Engineer: The target is Mediator of RNA polymerase II transcription subunit 21, from Ajellomycetaceae.

Target sequence: MSNALSLTGIETLSPSEKTRRIAAVANDLTASIIYIAKQAAAENLSTEQIAPIYDLIDKVNVVGRRHTKQLERELEQQDKQIEEMKRMLRERDRQIEETAGRYREEIRRVVEGGGFGGSGVEREGGEA

Starting minibinder: MVKELMKMTKDIYDHYDDTDKDVKKVNDSEEDDEEAKEKVQKKMIKGFKMLMKLDKLFIKLKNK

Analyst: All structures and outcomes here are computed predictions, not measurements, and real binding may differ.

Engineer: The first step is Y13->R + D20->M, both in the binder's first helix. What happens?

Analyst: The pair is predicted to be strongly deleterious. In the starting design, Y13 lies against target D55, L56 and K59, while D20 touches target V63 and forms a salt bridge with R66. The variant has no reliable placement on the target, and this step cannot separate the two mutations. The start remains the running best.

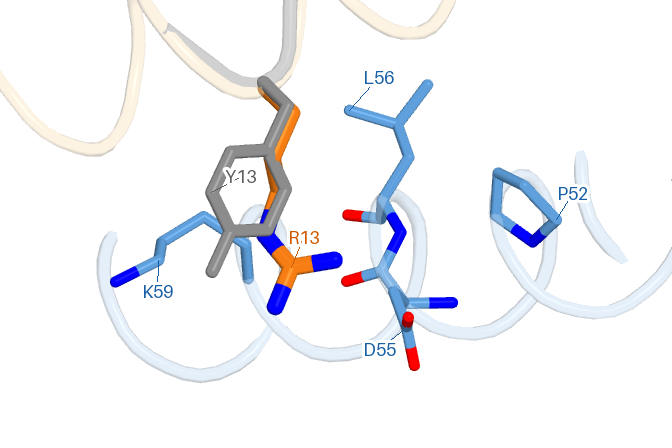
Y13->R overlaid on the earlier pose, with the old side chain gray, the new one orange, and target P52, D55, L56 and K59 blue. The close-ups each come from a single predicted structure, whose polar contacts are dashed; the text follows the consensus of the predictions, so the two can differ.

Engineer: And D20->M by itself?

Analyst: That is also predicted to be strongly deleterious, so this mutation alone is enough to leave the complex uncertain. Methionine cannot replace aspartate's salt bridge to target R66, which suggests that the charge pair helps anchor the first helix. D20 stays.

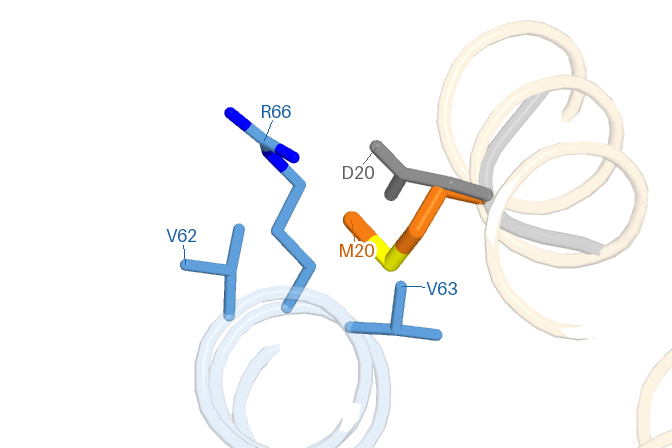
D20->M overlaid on the earlier pose, beside target V62, V63 and R66.

Engineer: What about Q41->Y, in the second helix?

Analyst: The prediction is strongly deleterious, and the mutation is dropped. Glutamine rests against target K18 and I22, whereas the tyrosine variant has no dependable binding mode. The rigid aromatic ring may be too bulky for this spot.

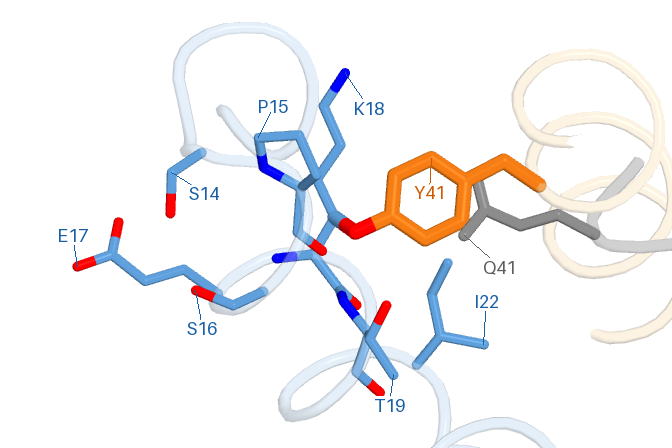
Q41->Y with target P15, K18, T19 and I22.

Engineer: How does Q41->D + D55->L fare, both on that same helix?

Analyst: It is predicted to be beneficial and becomes the running best. D41 trades glutamine's packing for hydrogen bonds to target T19 and H67. Binder D55 only grazes target S32 and I36, while L55 settles against S32 and I33, where a nonpolar side chain plausibly fits better than a charge. Binder I59 and K62 also gain contacts with target M1 and I36, respectively, and binder F58 leaves target A40. Either mutation, or both, could account for the gain.

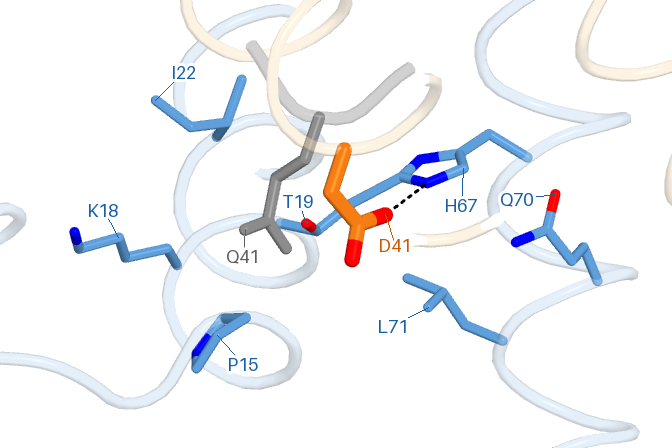
Q41->D among target K18, T19, I22 and H67.

Engineer: With those carried forward, what does Y16->F do in the first helix?

Analyst: It is predicted to be neutral. Both rings cover target V60 and V63, so the hydroxyl appears to add little on this nonpolar patch. The running best keeps Y16.

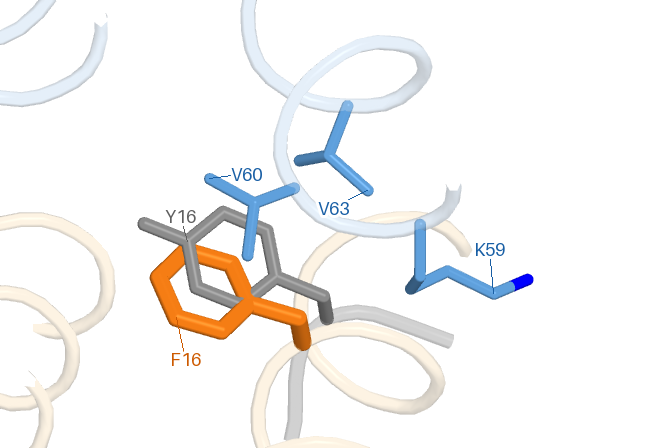
Y16->F beside target K59, V60 and V63.

Engineer: Next is V23->D + L55->Y, one mutation in each helix.

Analyst: Together they are predicted to be strongly deleterious, and neither is kept. In the running best, V23 leans on target R66 and L55 on target S32 and I33, but the variant cannot be placed with confidence. Aspartate might weaken the helix or give up useful packing, and tyrosine might crowd its site. Their effects cannot be separated here.

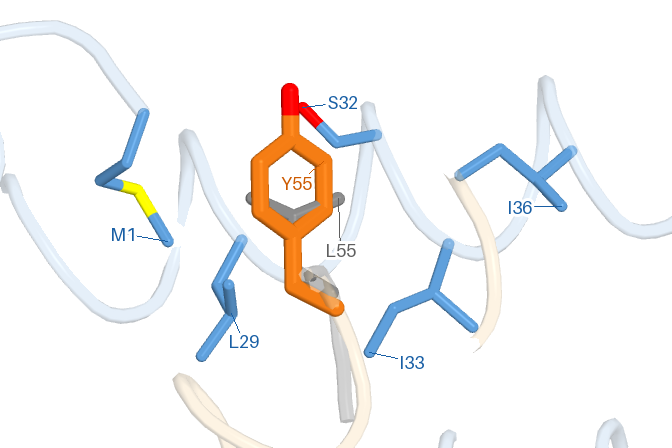
L55->Y with target L29, S32, I33 and I36.

Engineer: What comes of M6->T, early in the first helix?

Analyst: The predicted effect is neutral. Methionine reaches target Q49 and I53, while the shorter threonine makes no consistent contact. Elsewhere, binder D41 gains a salt bridge with target K18, and binder I59, L61 and K62 lose some packing. M6 seems dispensable in this setting, but it stays.

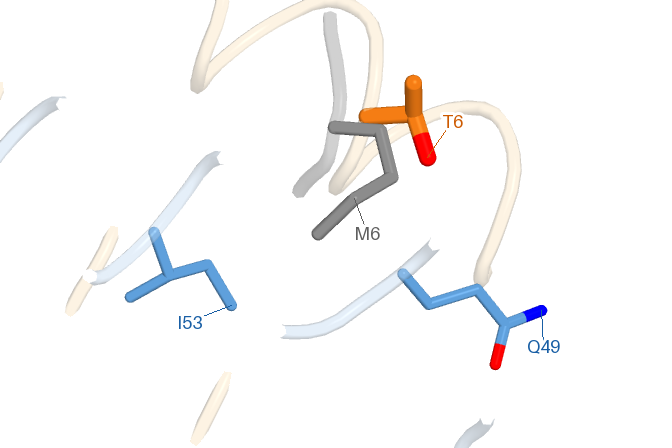
M6->T near target Q49 and I53.

Engineer: How does Y13->R do as a single mutation?

Analyst: On this running best it is predicted to be neutral, and it is not adopted. Arginine retains packing with target L56 and K59, loses target D55, and puts a positive charge near that of K59. Binder D20 gains a salt bridge to that lysine, perhaps compensating. This fits D20->M driving the first step's loss, although the background has since changed.

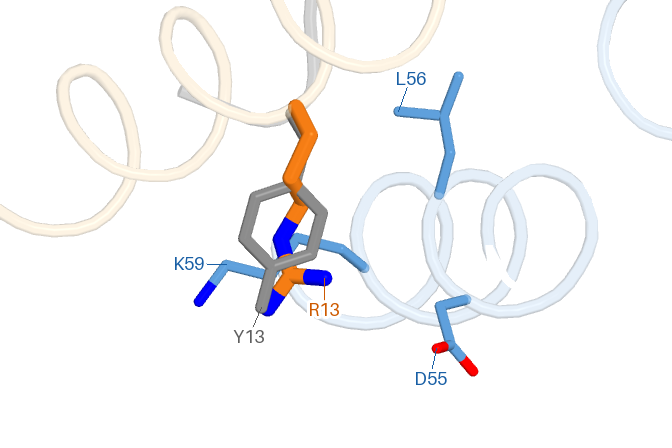
Y13->R beside target D55, L56 and K59.

Engineer: And Y13->W at the same position?

Analyst: Tryptophan is likewise predicted to be neutral, so Y13 remains. The larger ring still meets target L56 and K59, though not D55. Tyrosine, arginine and tryptophan all offer enough hydrocarbon surface to lie along a leucine and a lysine stem, which may be why they perform alike.

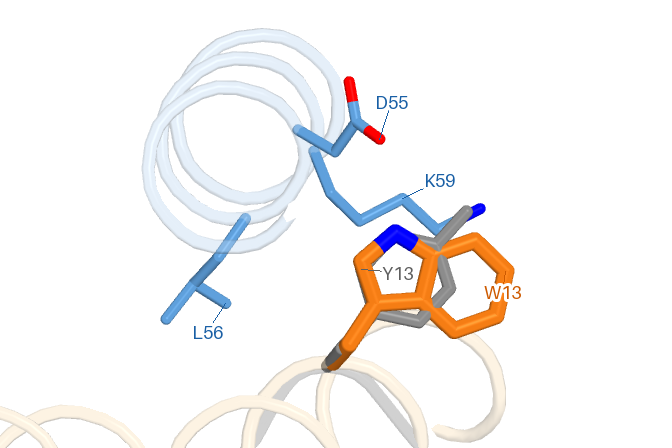
Y13->W with target D55, L56 and K59.

Engineer: What about K62->R, near the end of the second helix?

Analyst: That exchange is predicted to be neutral. Both long, positive side chains lie against target I36 and Q39, and arginine adds a hydrogen bond to Q39. Such a bond may be worth little where water competes for it. K62 is retained.

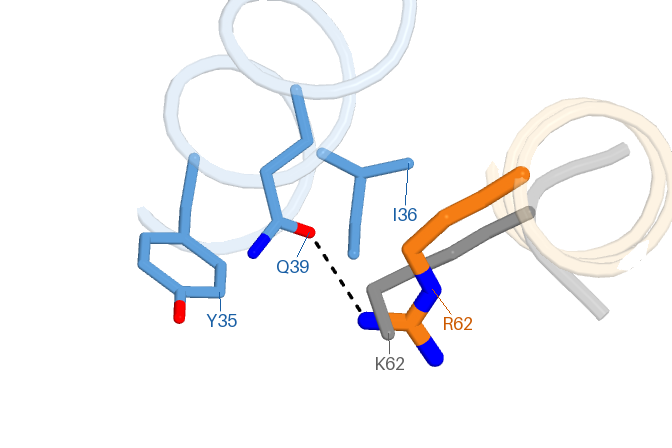
K62->R near target Y35, I36 and Q39.

Engineer: Back in the first helix, how does N27->T turn out?

Analyst: It comes out neutral in the prediction and is left behind. Asparagine only brushes target R66, Q70 and R73. The threonine variant makes a backbone hydrogen bond with R73, but this brings no evident advantage.

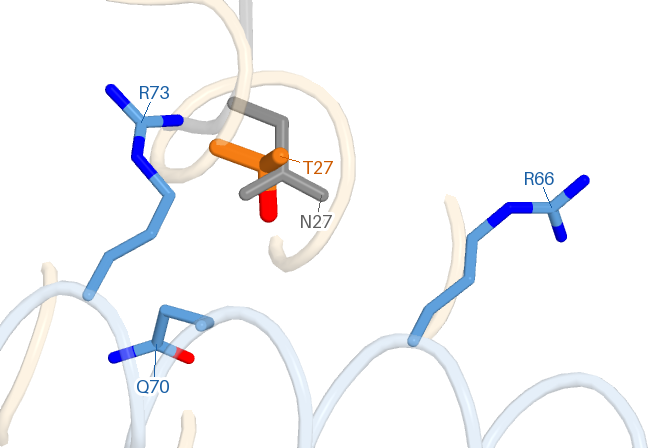
N27->T with target R66, Q70 and R73.

Engineer: What does F58->L do in the second helix?

Analyst: It is predicted to be beneficial and joins the running best. Phenylalanine contacts target I33, I36, A37 and I53, of which leucine keeps I36 and A37. Elsewhere, binder L5, M44 and I45 gain packing with target I53, I22 and I10, respectively, while binder M6, K37 and I59 lose packing with target I53, E74 and M1. The local contacts alone do not explain the gain. A smaller hydrophobic side chain may let the helices seat better.

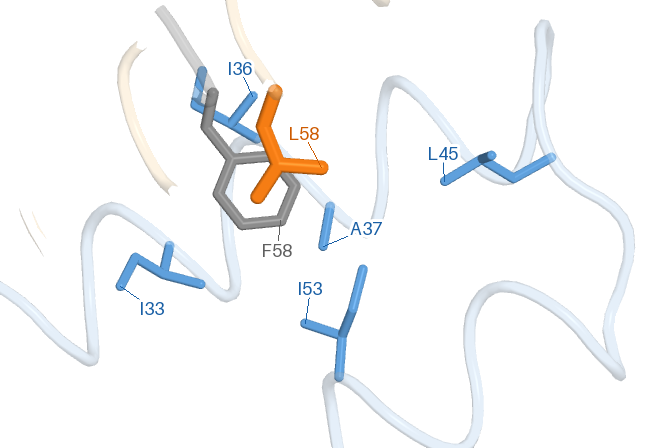
F58->L among target I33, I36, A37 and I53.

Engineer: And M52->I, in the middle of that helix?

Analyst: A neutral result is predicted. Flexible methionine and branched isoleucine both touch target L29, which seems to accept either hydrophobic shape. M52 stays.

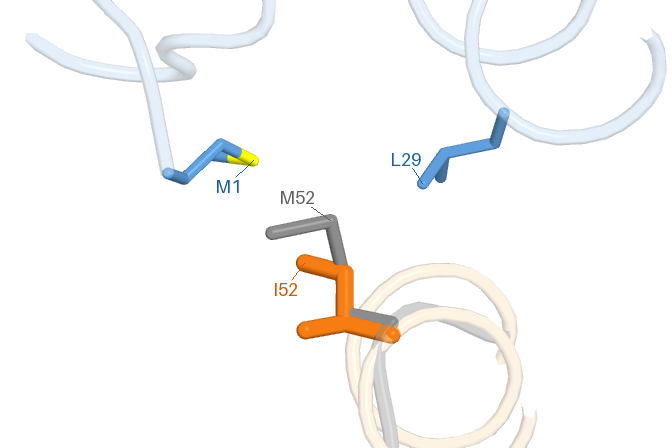
M52->I beside target M1 and L29.

Engineer: How about F48->L, one turn earlier?

Analyst: This mutation is predicted to be beneficial and is carried forward. Leucine meets the same target residues as phenylalanine: L7, I22, V25 and A26. The additions come elsewhere, with binder M6 reaching target I53, binder I45 reaching target I22, and binder L51 reaching target L56. Leucine plausibly satisfies this nonpolar patch while allowing a closer fit around it.

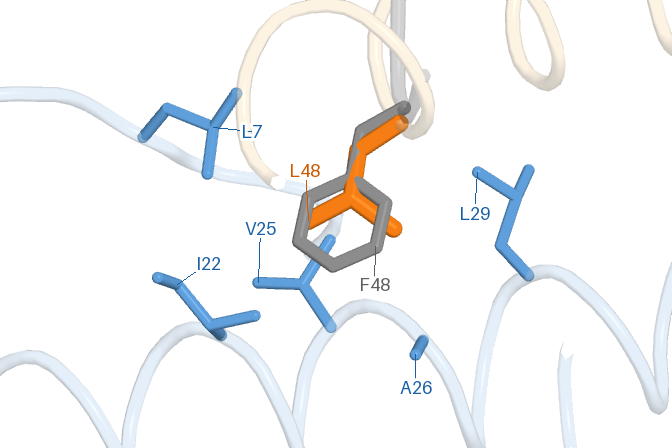
F48->L among target L7, I22, V25, A26 and L29.

Engineer: What happens with D41->Q + M44->L, also in the second helix?

Analyst: The combination is predicted to be neutral, leaving the running best unchanged. Here D41 touches target K18 and hydrogen-bonds to H67. Glutamine lies against target K18 and I22 and hydrogen-bonds to T19 and the backbone of P15. L44 preserves methionine's contacts with target I22 and H67. Position 41 apparently has alternative polar partners, although the mutations could be offsetting each other.

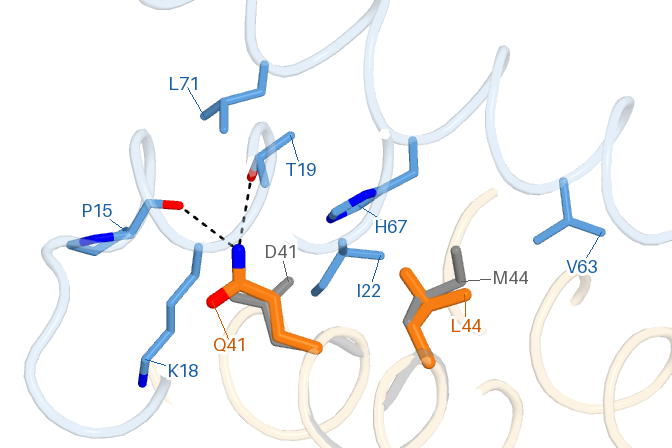
D41->Q + M44->L with target P15, K18, T19, I22 and H67.

Engineer: What does Y13->P do in the first helix?

Analyst: Proline is predicted to be strongly deleterious and is rejected. Tyrosine spans target D55, L56 and K59, while the variant yields no trustworthy arrangement. Proline lacks the backbone NH needed for helical hydrogen bonding. Since arginine and tryptophan are tolerated here, a disrupted helix is a likely cause, possibly along with lost side-chain reach.

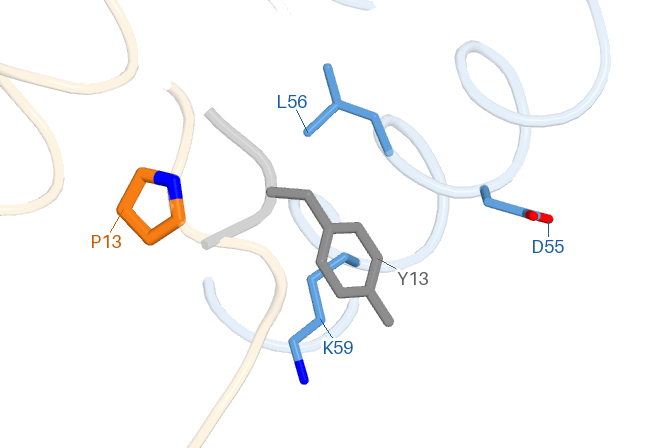
Y13->P overlaid on the earlier pose, beside target D55, L56 and K59.

Engineer: And M52->I + K62->A, in the second helix?

Analyst: That pair is predicted to be neutral, and neither is adopted. M52 now touches target L7 and L29, and isoleucine keeps only L29. Alanine exchanges lysine's contacts with target I36 and Q39 for A40. Binder L48 and L58 gain packing while binder L51 and L55 lose some, so the changes may balance out.

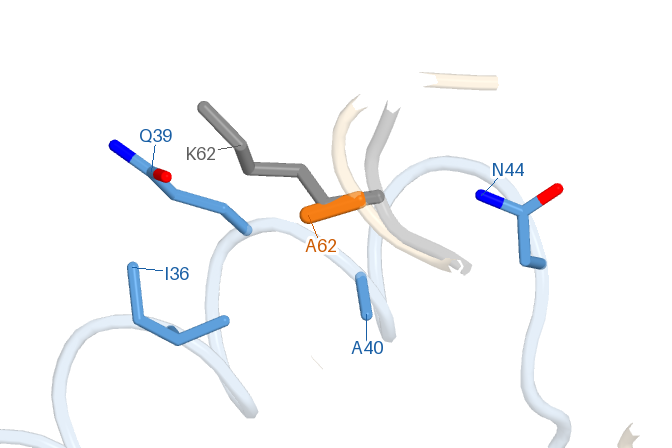
K62->A near target I36, Q39, A40 and N44.

Engineer: Which design ranks best overall?

Analyst: The one carrying Q41->D + F48->L + D55->L + F58->L. It is predicted to be far better than the start, and its interface is modelled with confidence.

Final sequence: MVKELMKMTKDIYDHYDDTDKDVKKVNDSEEDDEEAKEKVDKKMIKGLKMLMKLLKLLIKLKNK

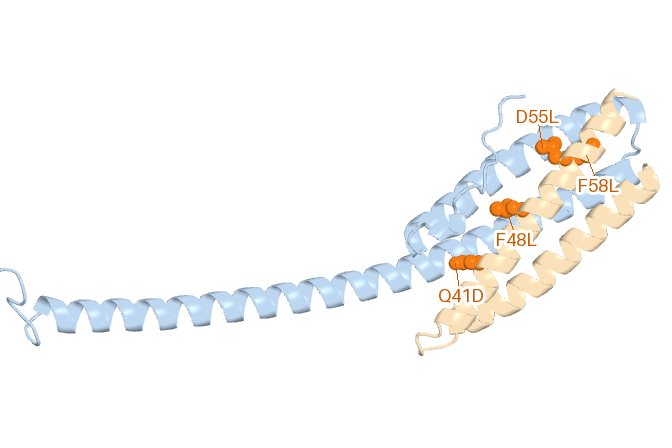
The whole final complex, with the target pale blue, the binder pale orange, and the side chains that differ from the start as orange spheres.

Engineer: What does this target want from a binder?

Analyst: The predictions favor a pair of helices with a long hydrophobic face and well-placed polar partners. On the second helix, they favor medium-sized aliphatic side chains: L48 against target L7, I22, V25 and A26, L55 against target L29, S32, I33 and I36, and L58 against target A37. Binder M44, I45, L51 and M52 fill out that face. Leucine outranks phenylalanine at both 48 and 58, while L55 is supported only in combination with D41. At 41, a modest polar side chain that can hydrogen-bond appears suitable, whether aspartate or glutamine.

On the first helix, L5, T9 and I12 cover the target's I53 and L56 patch, an aromatic ring at 16 covers target V60 and V63, and a large side chain at 13 lies along target L56 and K59. Binder D17 and D20 pair with target K59 and R66, with direct evidence for keeping D20. Binder positions 6, 27, 52 and 62 tolerate the replacements tried.

The predictions argue against methionine at 20, tyrosine at 41, proline at 13, and V23->D together with L55->Y. They favor preserving the helices and the salt bridge to target R66, then sizing hydrophobic side chains to fit, since neither a larger ring nor an extra hydrogen bond necessarily improves predicted binding.